# Recognition of the toxin RelE by a nanobody

The target was the addiction module toxin RelE from Hyphomicrobiales, or possibly one domain of it.

Target sequence: MRAFKTKEFARTARKEGVAVDELRNVVKRTLGGKIDAELGAFLIKQRISQGKGGRRGAHRTIIVFNAKDRLVFVHLFGKSEKANLSTIEERAYKKAAKLIVGLTEDQVQALVHSREWIEIEDDGKEKGLSE

Starting nanobody sequence: DVQLVESGGGLVQAGGSLRLSCAASGFTFSTYPMYWGRQAPGKGREWVSFIDDPGDDTAYASSVKGRFTISRDNAKNTLYLQMNNLKPEDTALYYCAKPRLPLHPFGSYSWGQGTQVTVSS

Here is the predicted structure of the unmutated complex.
């Protein structure tokens, strides 16, 4: 299983202070079958805890593409944003998800080399690489 | 170099119509889905409409559905937004956007400078 974040997700997560370890926790929960909501077309909603005690103020909602050999973090809802995709976003993300299922390993590597996707590594060594 | 150049904005009375155009160059336009977005003063950007690469599948924000029509002419590398029954709340900078990779990839977008639409009451 390989996990990635899009360039835009990474920029938003950095701006909002979402640590890469929280993304790794989502990967572990997803692999363990703990999925908050399925949206179809391999898209899931998951929650990221930012919690220092508070439950409601400590959680953010994200959209993840989840297919057999890939997880891709694609959308982080804003703190004050309603945690639902718009009709346009939903249509676009579902079409994109169907194409992503069919990407070859060479096409995935091209996305990583162009920095459109950033790989999330298990061992926590991303801090210097993500900058 | 990818270029997206919007035009067709202007000042219009409420109830009026405008047609926006987005001239695209520097990429194979016919293989990319395209978007219109807008940004009203003091607000964040929002997506207005989506069209897939052949032009067969479209989607709209609820606030514009039934009033706006997205279309494309792949032979002319041009994206359009027909805006009818305009309201003051449609006042915004309108921009077209292209995803960075063909055929609906997740990723960042290229977008133009935008064209201003101002709807007076």
């Amino acid at each position: 299983m390989r996990a990635f974040k899009t360039k835009e997700f990474a920029r938003t997560a950095r701006k909002e202070g979402v640590a890469v370890d929280e993304l790794r926790n989502v990967v572990k929960r997803t692999l363990g079958g703990k999925i908050d909501a399925e949206l179809g077309a391999f898209l899931i909603k998951q929650r990221i805890s930012q919690g220092k005690g508070g439950r409601r103020g400590a959680h953010r909602t994200i959209i993840v593409f989840n297919a057999k050999d890939r997880l891709v973090f694609v959308h982080l809802f804003g703190k004050s944003e309603k945690a639902n995709l718009s009709t346009i976003e939903e249509r676009a993300y579902k079409k994109a998800a169907k194409l992503i299922v069919g990407l070859t390993e060479d096409q995935v590597q091209a996305l990583v080399h162009s920095r459109e996707w950033i790989e999330i590594e298990d061992d926590g060594k991303e801090k210097g690489l993500s900058e | 170099d990818v270029q997206l150049v919007e035009s067709g904005g202007g000042l219009v009375q409420a109830g009026g119509s405008l047609r926006l155009s987005c001239a695209a160059s520097g990429f194979t336009f016919s293989t990319y889905p395209m978007y219109w977005g807008r940004q009203a003063p003091g607000k964040g950007r929002e997506w207005v409409s989506f069209i897939d690469d052949p032009g067969d599948d479209t989607a709209y924000a609820s606030s514009v559905k039934g009033r706006f029509t997205i279309s494309r002419d792949n032979a002319k590398n041009t994206l359009y937004l027909q805006m009818n029954n305009l309201k003051p709340e449609d006042t915004a900078l309108y921009y077209c956007a292209k995803p960075r990779l063909p055929l609906h990839p997740f990723g960042s977008y290229s977008w133009g400078q935008g064209t201003q639409v101002t709807v007076s009451s």

The site was largely helical. The nanobody's CDR1, CDR2 and framework met a helix bearing target Ile88, Arg91, Ala92 and Lys95, while CDR3 reached target Tyr93, Ala96, Leu99 and the loop residue Glu116. Numbering is sequential along each chain and follows no antibody scheme.

All structures and outcomes here were computed, not measured. Each variant made one swap in the binder and was compared with the incumbent, the best design up to that point.

## 1. Pro105Ala

Alanine replaced CDR3 Pro105, which only grazed target Ala96. The swap was predicted to be damaging and was dropped. The variant could not be placed reliably on the target, so contacts offered no explanation, though proline's rigid ring may have helped shape the loop.

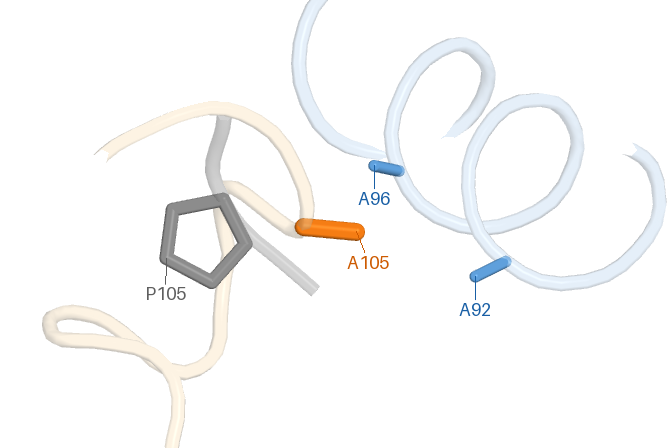
Pro105Ala laid onto the incumbent's pose, with the old side chain gray, the new one orange, and target Ala92 and Ala96 blue. Dashes in these pictures mark polar contacts in a single prediction; the description keeps to bonds found in a majority of the models.

## 2. Arg100Leu

Arg100 in CDR3, which formed a salt bridge with target Glu116, became leucine. Computed binding went down, and arginine stayed. No dependable binding geometry emerged, but leucine cannot pair with a carboxylate, making the missing charge interaction a plausible cause.

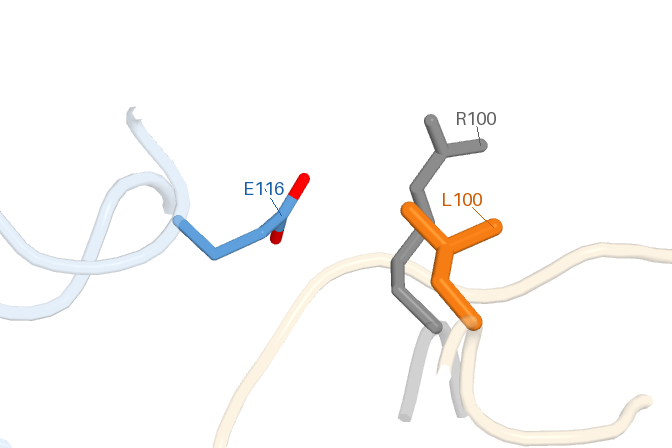
Arg100Leu beside target Glu116.

## 3. Phe106Asp

Aspartate took the place of CDR3 Phe106, whose ring rested against target Val74, Tyr93 and Ala96. The predicted effect was negative, leaving the starting design as incumbent. The variant's placement was uncertain, but burying a carboxylate against this largely nonpolar patch would probably have been costly.

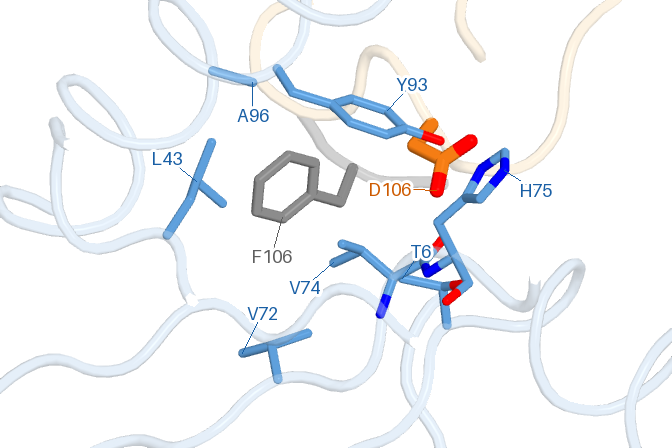
Phe106Asp laid onto the incumbent's pose, near target Val74, His75, Tyr93 and Ala96.

## 4. Leu101His

CDR3 Leu101, lying against target Glu116, was swapped for histidine. Computed binding went up sharply, and this variant became the incumbent.

His101 also lay against Glu116, and the gains appeared around it. Binder Arg100 added a salt bridge to target Glu8, binder His104 hydrogen-bonded to that same glutamate, and binder Leu103 reached target Leu111. A polar ring probably suited the acidic neighbour better than a hydrocarbon did, allowing the whole loop to settle.

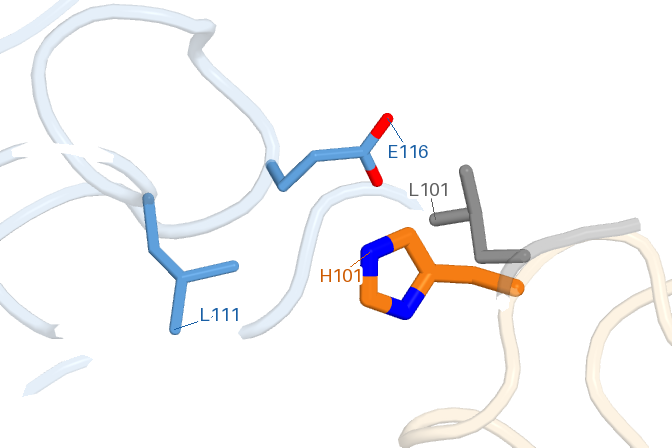
Leu101His near target Leu111 and Glu116, with the old binder laid onto the new pose.

## 5. His104Asp

This swap put aspartate in place of CDR3 His104, which contacted target Thr6, Glu8 and Glu116 and hydrogen-bonded to Glu8 and Trp117. It was predicted to be tolerated, but was not carried forward. Asp104 merely brushed Thr6 and Glu8. The contacts did not explain why so much could be lost at so little cost.

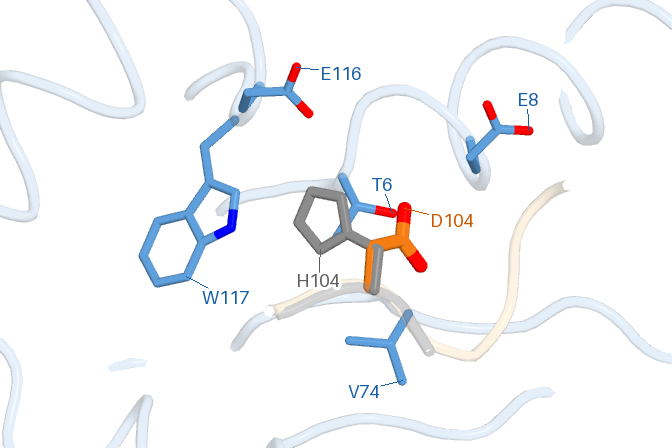
His104Asp among target Thr6, Glu8, Glu116 and Trp117.

## 6. Leu103Phe

The binder's Leu103, in CDR3, sat against target Leu99 and Leu111 and was enlarged to phenylalanine. This was predicted to weaken binding greatly, so leucine was retained.

The ring kept both partners and reached the target's own Leu103, while binder Phe106 gained contact with target Ala96. However, binder Arg100 and His104 both lost their hold on target Glu8. Extra bulk in the hydrophobic patch may have levered the loop out of position.

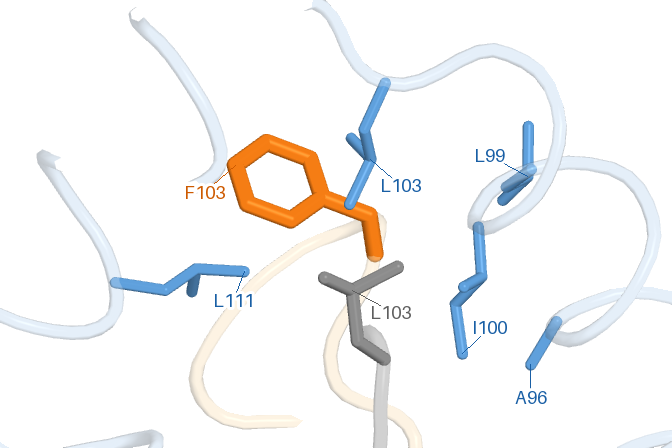
Binder Leu103Phe against target Ala96, Leu99, Ile100, Leu103 and Leu111.

## 7. Asp57Tyr

In CDR2, tyrosine replaced Asp57, which lay against target Arg91 and formed a salt bridge with it. Computed binding went down, and the incumbent stood. Tyr57 touched target Arg91 and Lys95 but could not pair with either charge. Binder Phe50 also lost contact with Arg91, although binder Leu103 now met target Leu103. The added packing apparently did not repay the loosened grip on Arg91.

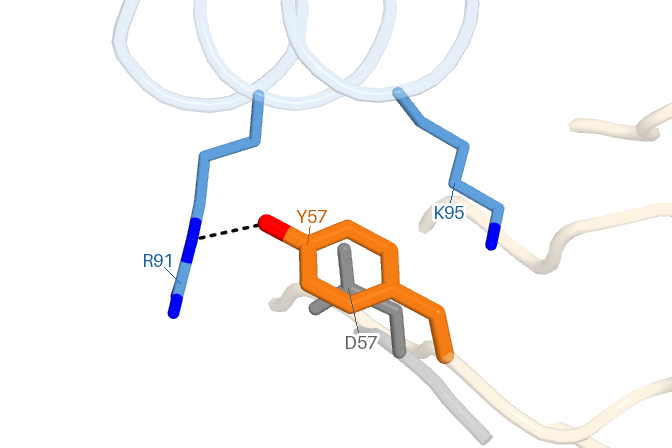
Asp57Tyr beside target Arg91 and Lys95.

## 8. His101Gln

His101, resting against target Glu116, was changed to glutamine. The predicted effect was strongly negative, and the swap was discarded. Gln101 still touched Glu116, but binder Arg100 lost its salt bridge there while moving away from the like charge of target Lys7. The hydrogen bond from binder His104 to target Glu8 also disappeared. Polarity alone seemed insufficient: glutamine's more flexible chain may have unsettled its neighbours.

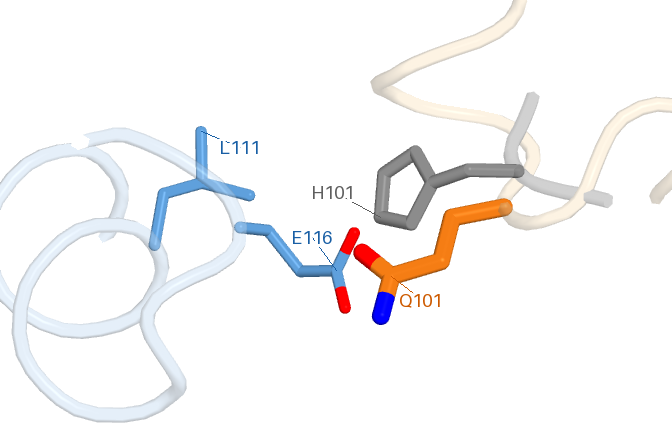
His101Gln near target Leu111 and Glu116.

## 9. Ser108Thr

CDR3 Ser108, in faint contact with target Glu8, became threonine. Computed binding was essentially unchanged, and serine stayed. Thr108 was equally peripheral, which suggested that its extra methyl group had little to engage.

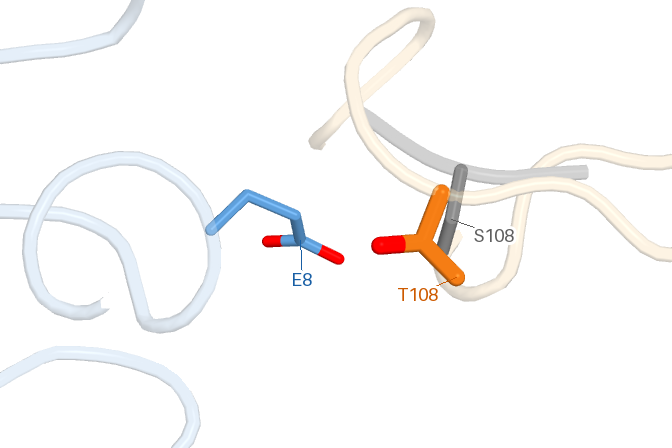
Ser108Thr beside target Glu8.

## 10. Arg100Lys

Lysine was substituted for Arg100, which now formed salt bridges with target Glu8 and Glu116 while lying close to target Lys7. The swap was predicted to weaken binding and was not kept. Lys100 carried the same charge yet made no lasting contact with the target. Together with the leucine variant, this pointed to a need for arginine's reach and its broad guanidinium group, which can span separate carboxylates.

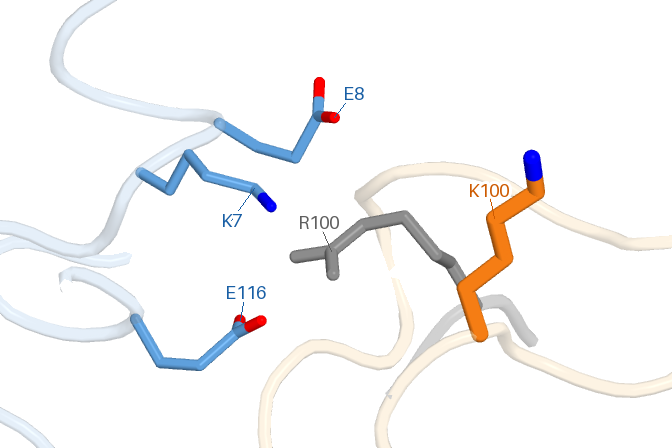
Arg100Lys among target Lys7, Glu8 and Glu116.

## 11. Phe106Tyr

Phe106, which in this incumbent contacted target Glu89, Ala92 and Tyr93, was exchanged for tyrosine. The predicted effect was neutral, and the incumbent remained. Tyr106 lay against target His75, Glu89 and Tyr93 and hydrogen-bonded to Glu89. That bond may only have offset the cost of stripping water from the polar groups.

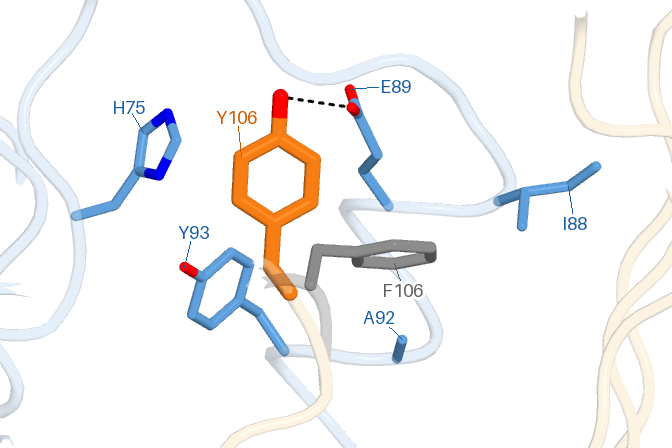
Phe106Tyr near target His75, Glu89, Ala92 and Tyr93.

## 12. Gly107Asn

Asparagine replaced CDR3 Gly107, which scarcely reached target Glu8. The swap was predicted to be tolerated, though it was not adopted. Asn107 made fuller contact with Glu8, so there appeared to be room for a side chain but little reward for this one.

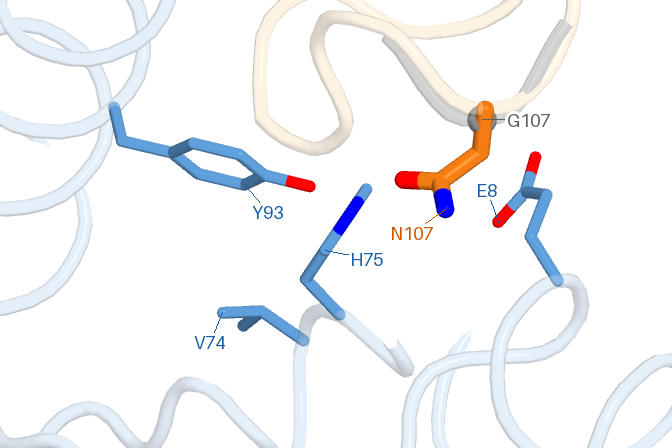
Gly107Asn with target Glu8, Val74, His75 and Tyr93.

## 13. Phe106Gly

A swap to glycine removed the Phe106 ring from its place against target Glu89, Ala92 and Tyr93. This was predicted to be advantageous, and Gly106 joined His101 in the new incumbent.

The backbone of Gly106 hydrogen-bonded to target Tyr93. Glycine's small size and conformational freedom probably let the main chain approach. Since the ring proved dispensable here, the earlier aspartate result more likely reflected an unwelcome charge than lost aromatic packing.

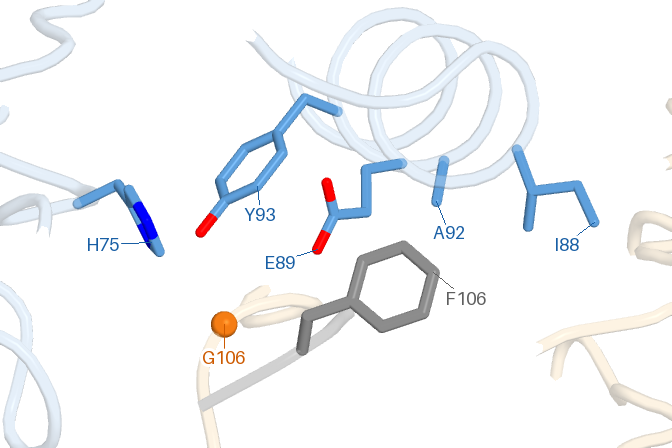
Phe106Gly near target His75, Glu89, Ala92 and Tyr93.

## 14. Asp52Tyr

CDR2 Asp52, which touched target Lys95 and formed a salt bridge with it, became tyrosine. Computed binding held roughly level, and aspartate was retained. Tyr52 rested against target Lys95 and Leu99, while binder Asp57 took up a salt bridge with Lys95. Packing was lost between Asp57 and target Arg91, and between binder Tyr35 and target Ala92. The neighbouring aspartate may have compensated for the missing charge.

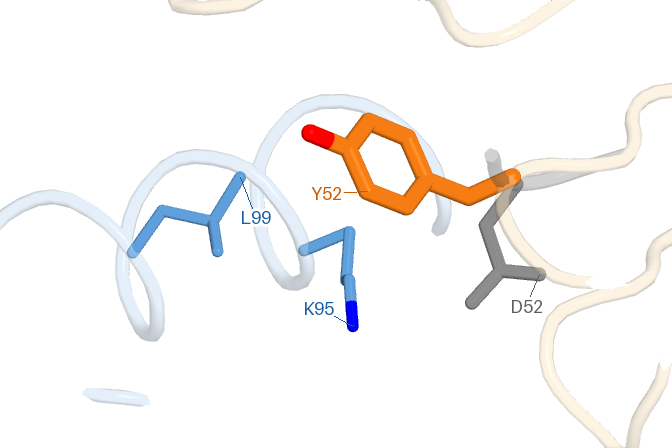
Asp52Tyr beside target Lys95 and Leu99.

## 15. Thr58Ile

Isoleucine replaced CDR2 Thr58, whose backbone hydrogen-bonded to target Arg91. The predicted effect was negligible, leaving the incumbent in place. Ile58 made the same bond, presumably because a main-chain interaction depended little on the side chain.

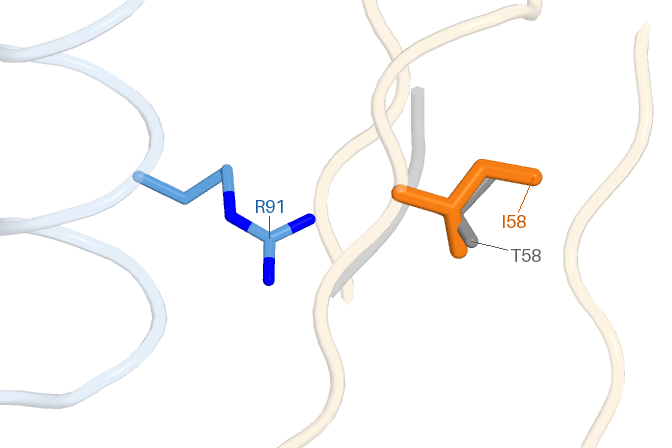
Thr58Ile beside target Arg91.

## 16. His101Asn

His101, still against target Glu116, was swapped for asparagine. The change was predicted to strengthen binding, and it was carried forward alongside Gly106.

Asn101 hydrogen-bonded to Glu116, and binder Pro102 came to rest on target Leu99, although binder Asp52 lost its salt bridge with target Lys95. Asparagine carries the same amide as glutamine on a shorter stem. The series at this position therefore suggested a preference for a compact hydrogen-bond donor held close to the backbone.

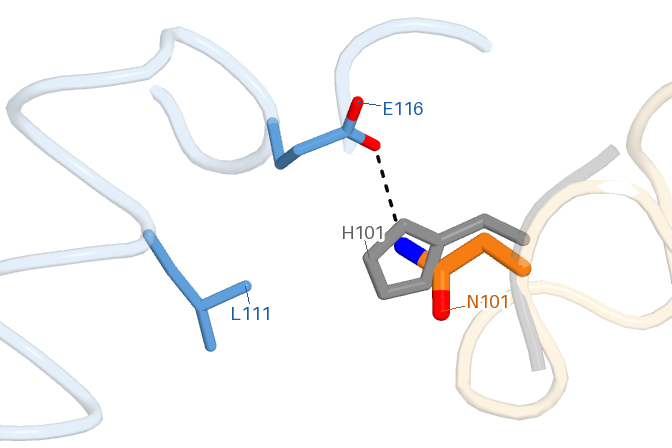
His101Asn near target Leu111 and Glu116.

## 17. Pro105Val

Pro105, by now seated against target Ala92, Tyr93 and Ala96, was changed to valine. Computed binding went down steeply, so proline stayed. Val105 kept Ala92 and Tyr93 but lost Ala96. Neither alanine nor the similarly sized valine had substituted successfully, which suggested that proline's ring shape and backbone restraint mattered beyond simple hydrophobicity.

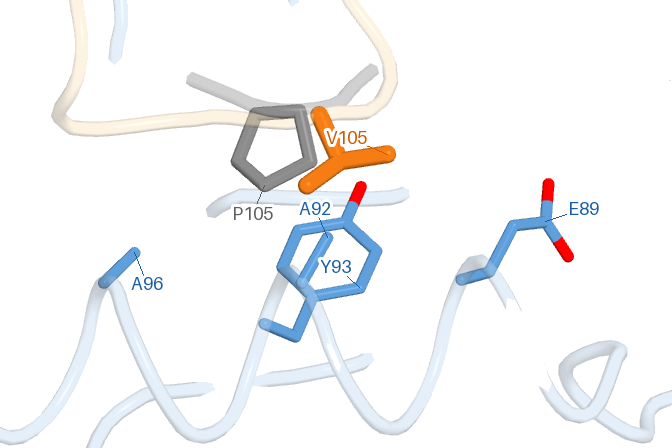
Pro105Val against target Glu89, Ala92, Tyr93 and Ala96.

## 18. Ala59Val

Valine took the place of CDR2 Ala59, which touched target Thr87, Ile88 and Arg91. The swap was predicted to be tolerated but did not displace the incumbent. Val59 kept the same partners. Target Lys95 traded its salt bridge with binder Asp53 for bridges with Asp52 and Asp57, and binder Pro102 left target Leu99. These shifts may have cancelled out.

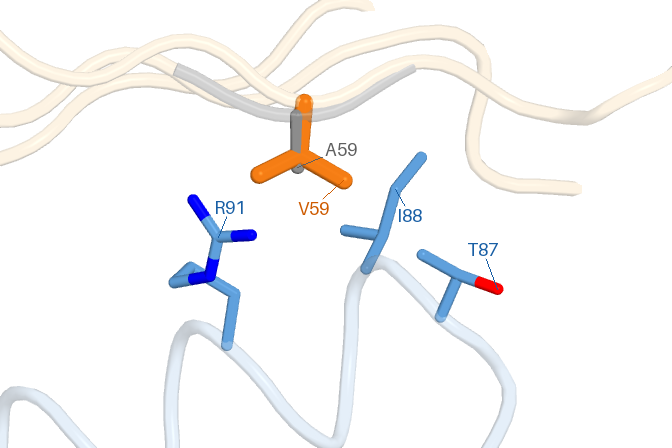
Ala59Val beside target Thr87, Ile88 and Arg91.

## The best design and what the site favored

The best design carried Leu101Asn, reached by way of histidine, and Phe106Gly. Its computed binding was far stronger than that of the starting nanobody, and its interface was predicted with confidence.

Final nanobody sequence: DVQLVESGGGLVQAGGSLRLSCAASGFTFSTYPMYWGRQAPGKGREWVSFIDDPGDDTAYASSVKGRFTISRDNAKNTLYLQMNNLKPEDTALYYCAKPRNPLHPGGSYSWGQGTQVTVSS

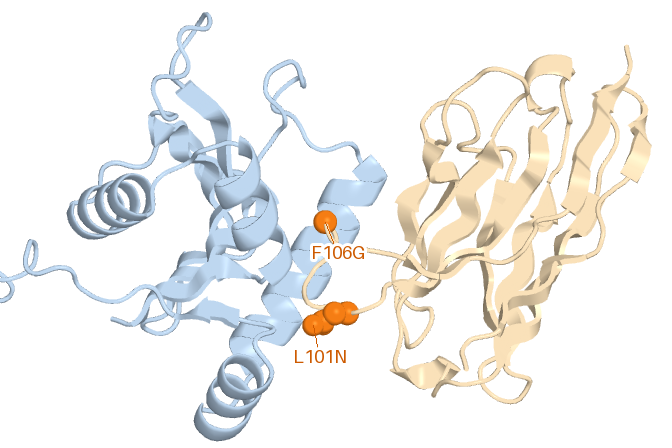
The whole final complex, with the target pale blue, the binder pale orange, and the changes Leu101Asn and Phe106Gly marked by orange spheres.

The predictions favored a precisely shaped CDR3. Binder position 100 was best served by arginine, spanning target Glu8 and Glu116, and position 101 by a compact polar residue facing Glu116, with asparagine ahead of histidine. Leucine at 103 fitted target Leu99 and Leu111, proline at 105 fitted the helix around Ala92, Tyr93 and Ala96, and glycine at 106 offered its backbone to Tyr93.

Outside CDR3, the predictions favored aspartate at binder position 57, paired with target Arg91. Binder Tyr35, Trp47 and Phe50 supplied aromatic contacts around target Ile88, Arg91 and Ala92, though they were never varied. Binder positions 52, 58, 59, 104, 107 and 108 each accepted the one alternative tried, without clear gain.

The choices to avoid, on these predictions, were leucine or lysine at 100, leucine or glutamine at 101, aromatic bulk at 103, loss of proline at 105, a negative charge at 106 and tyrosine at 57. Overall, the modelled site favored side chains that preserved the fit of the loop and its key charge pairs over those that simply added contact.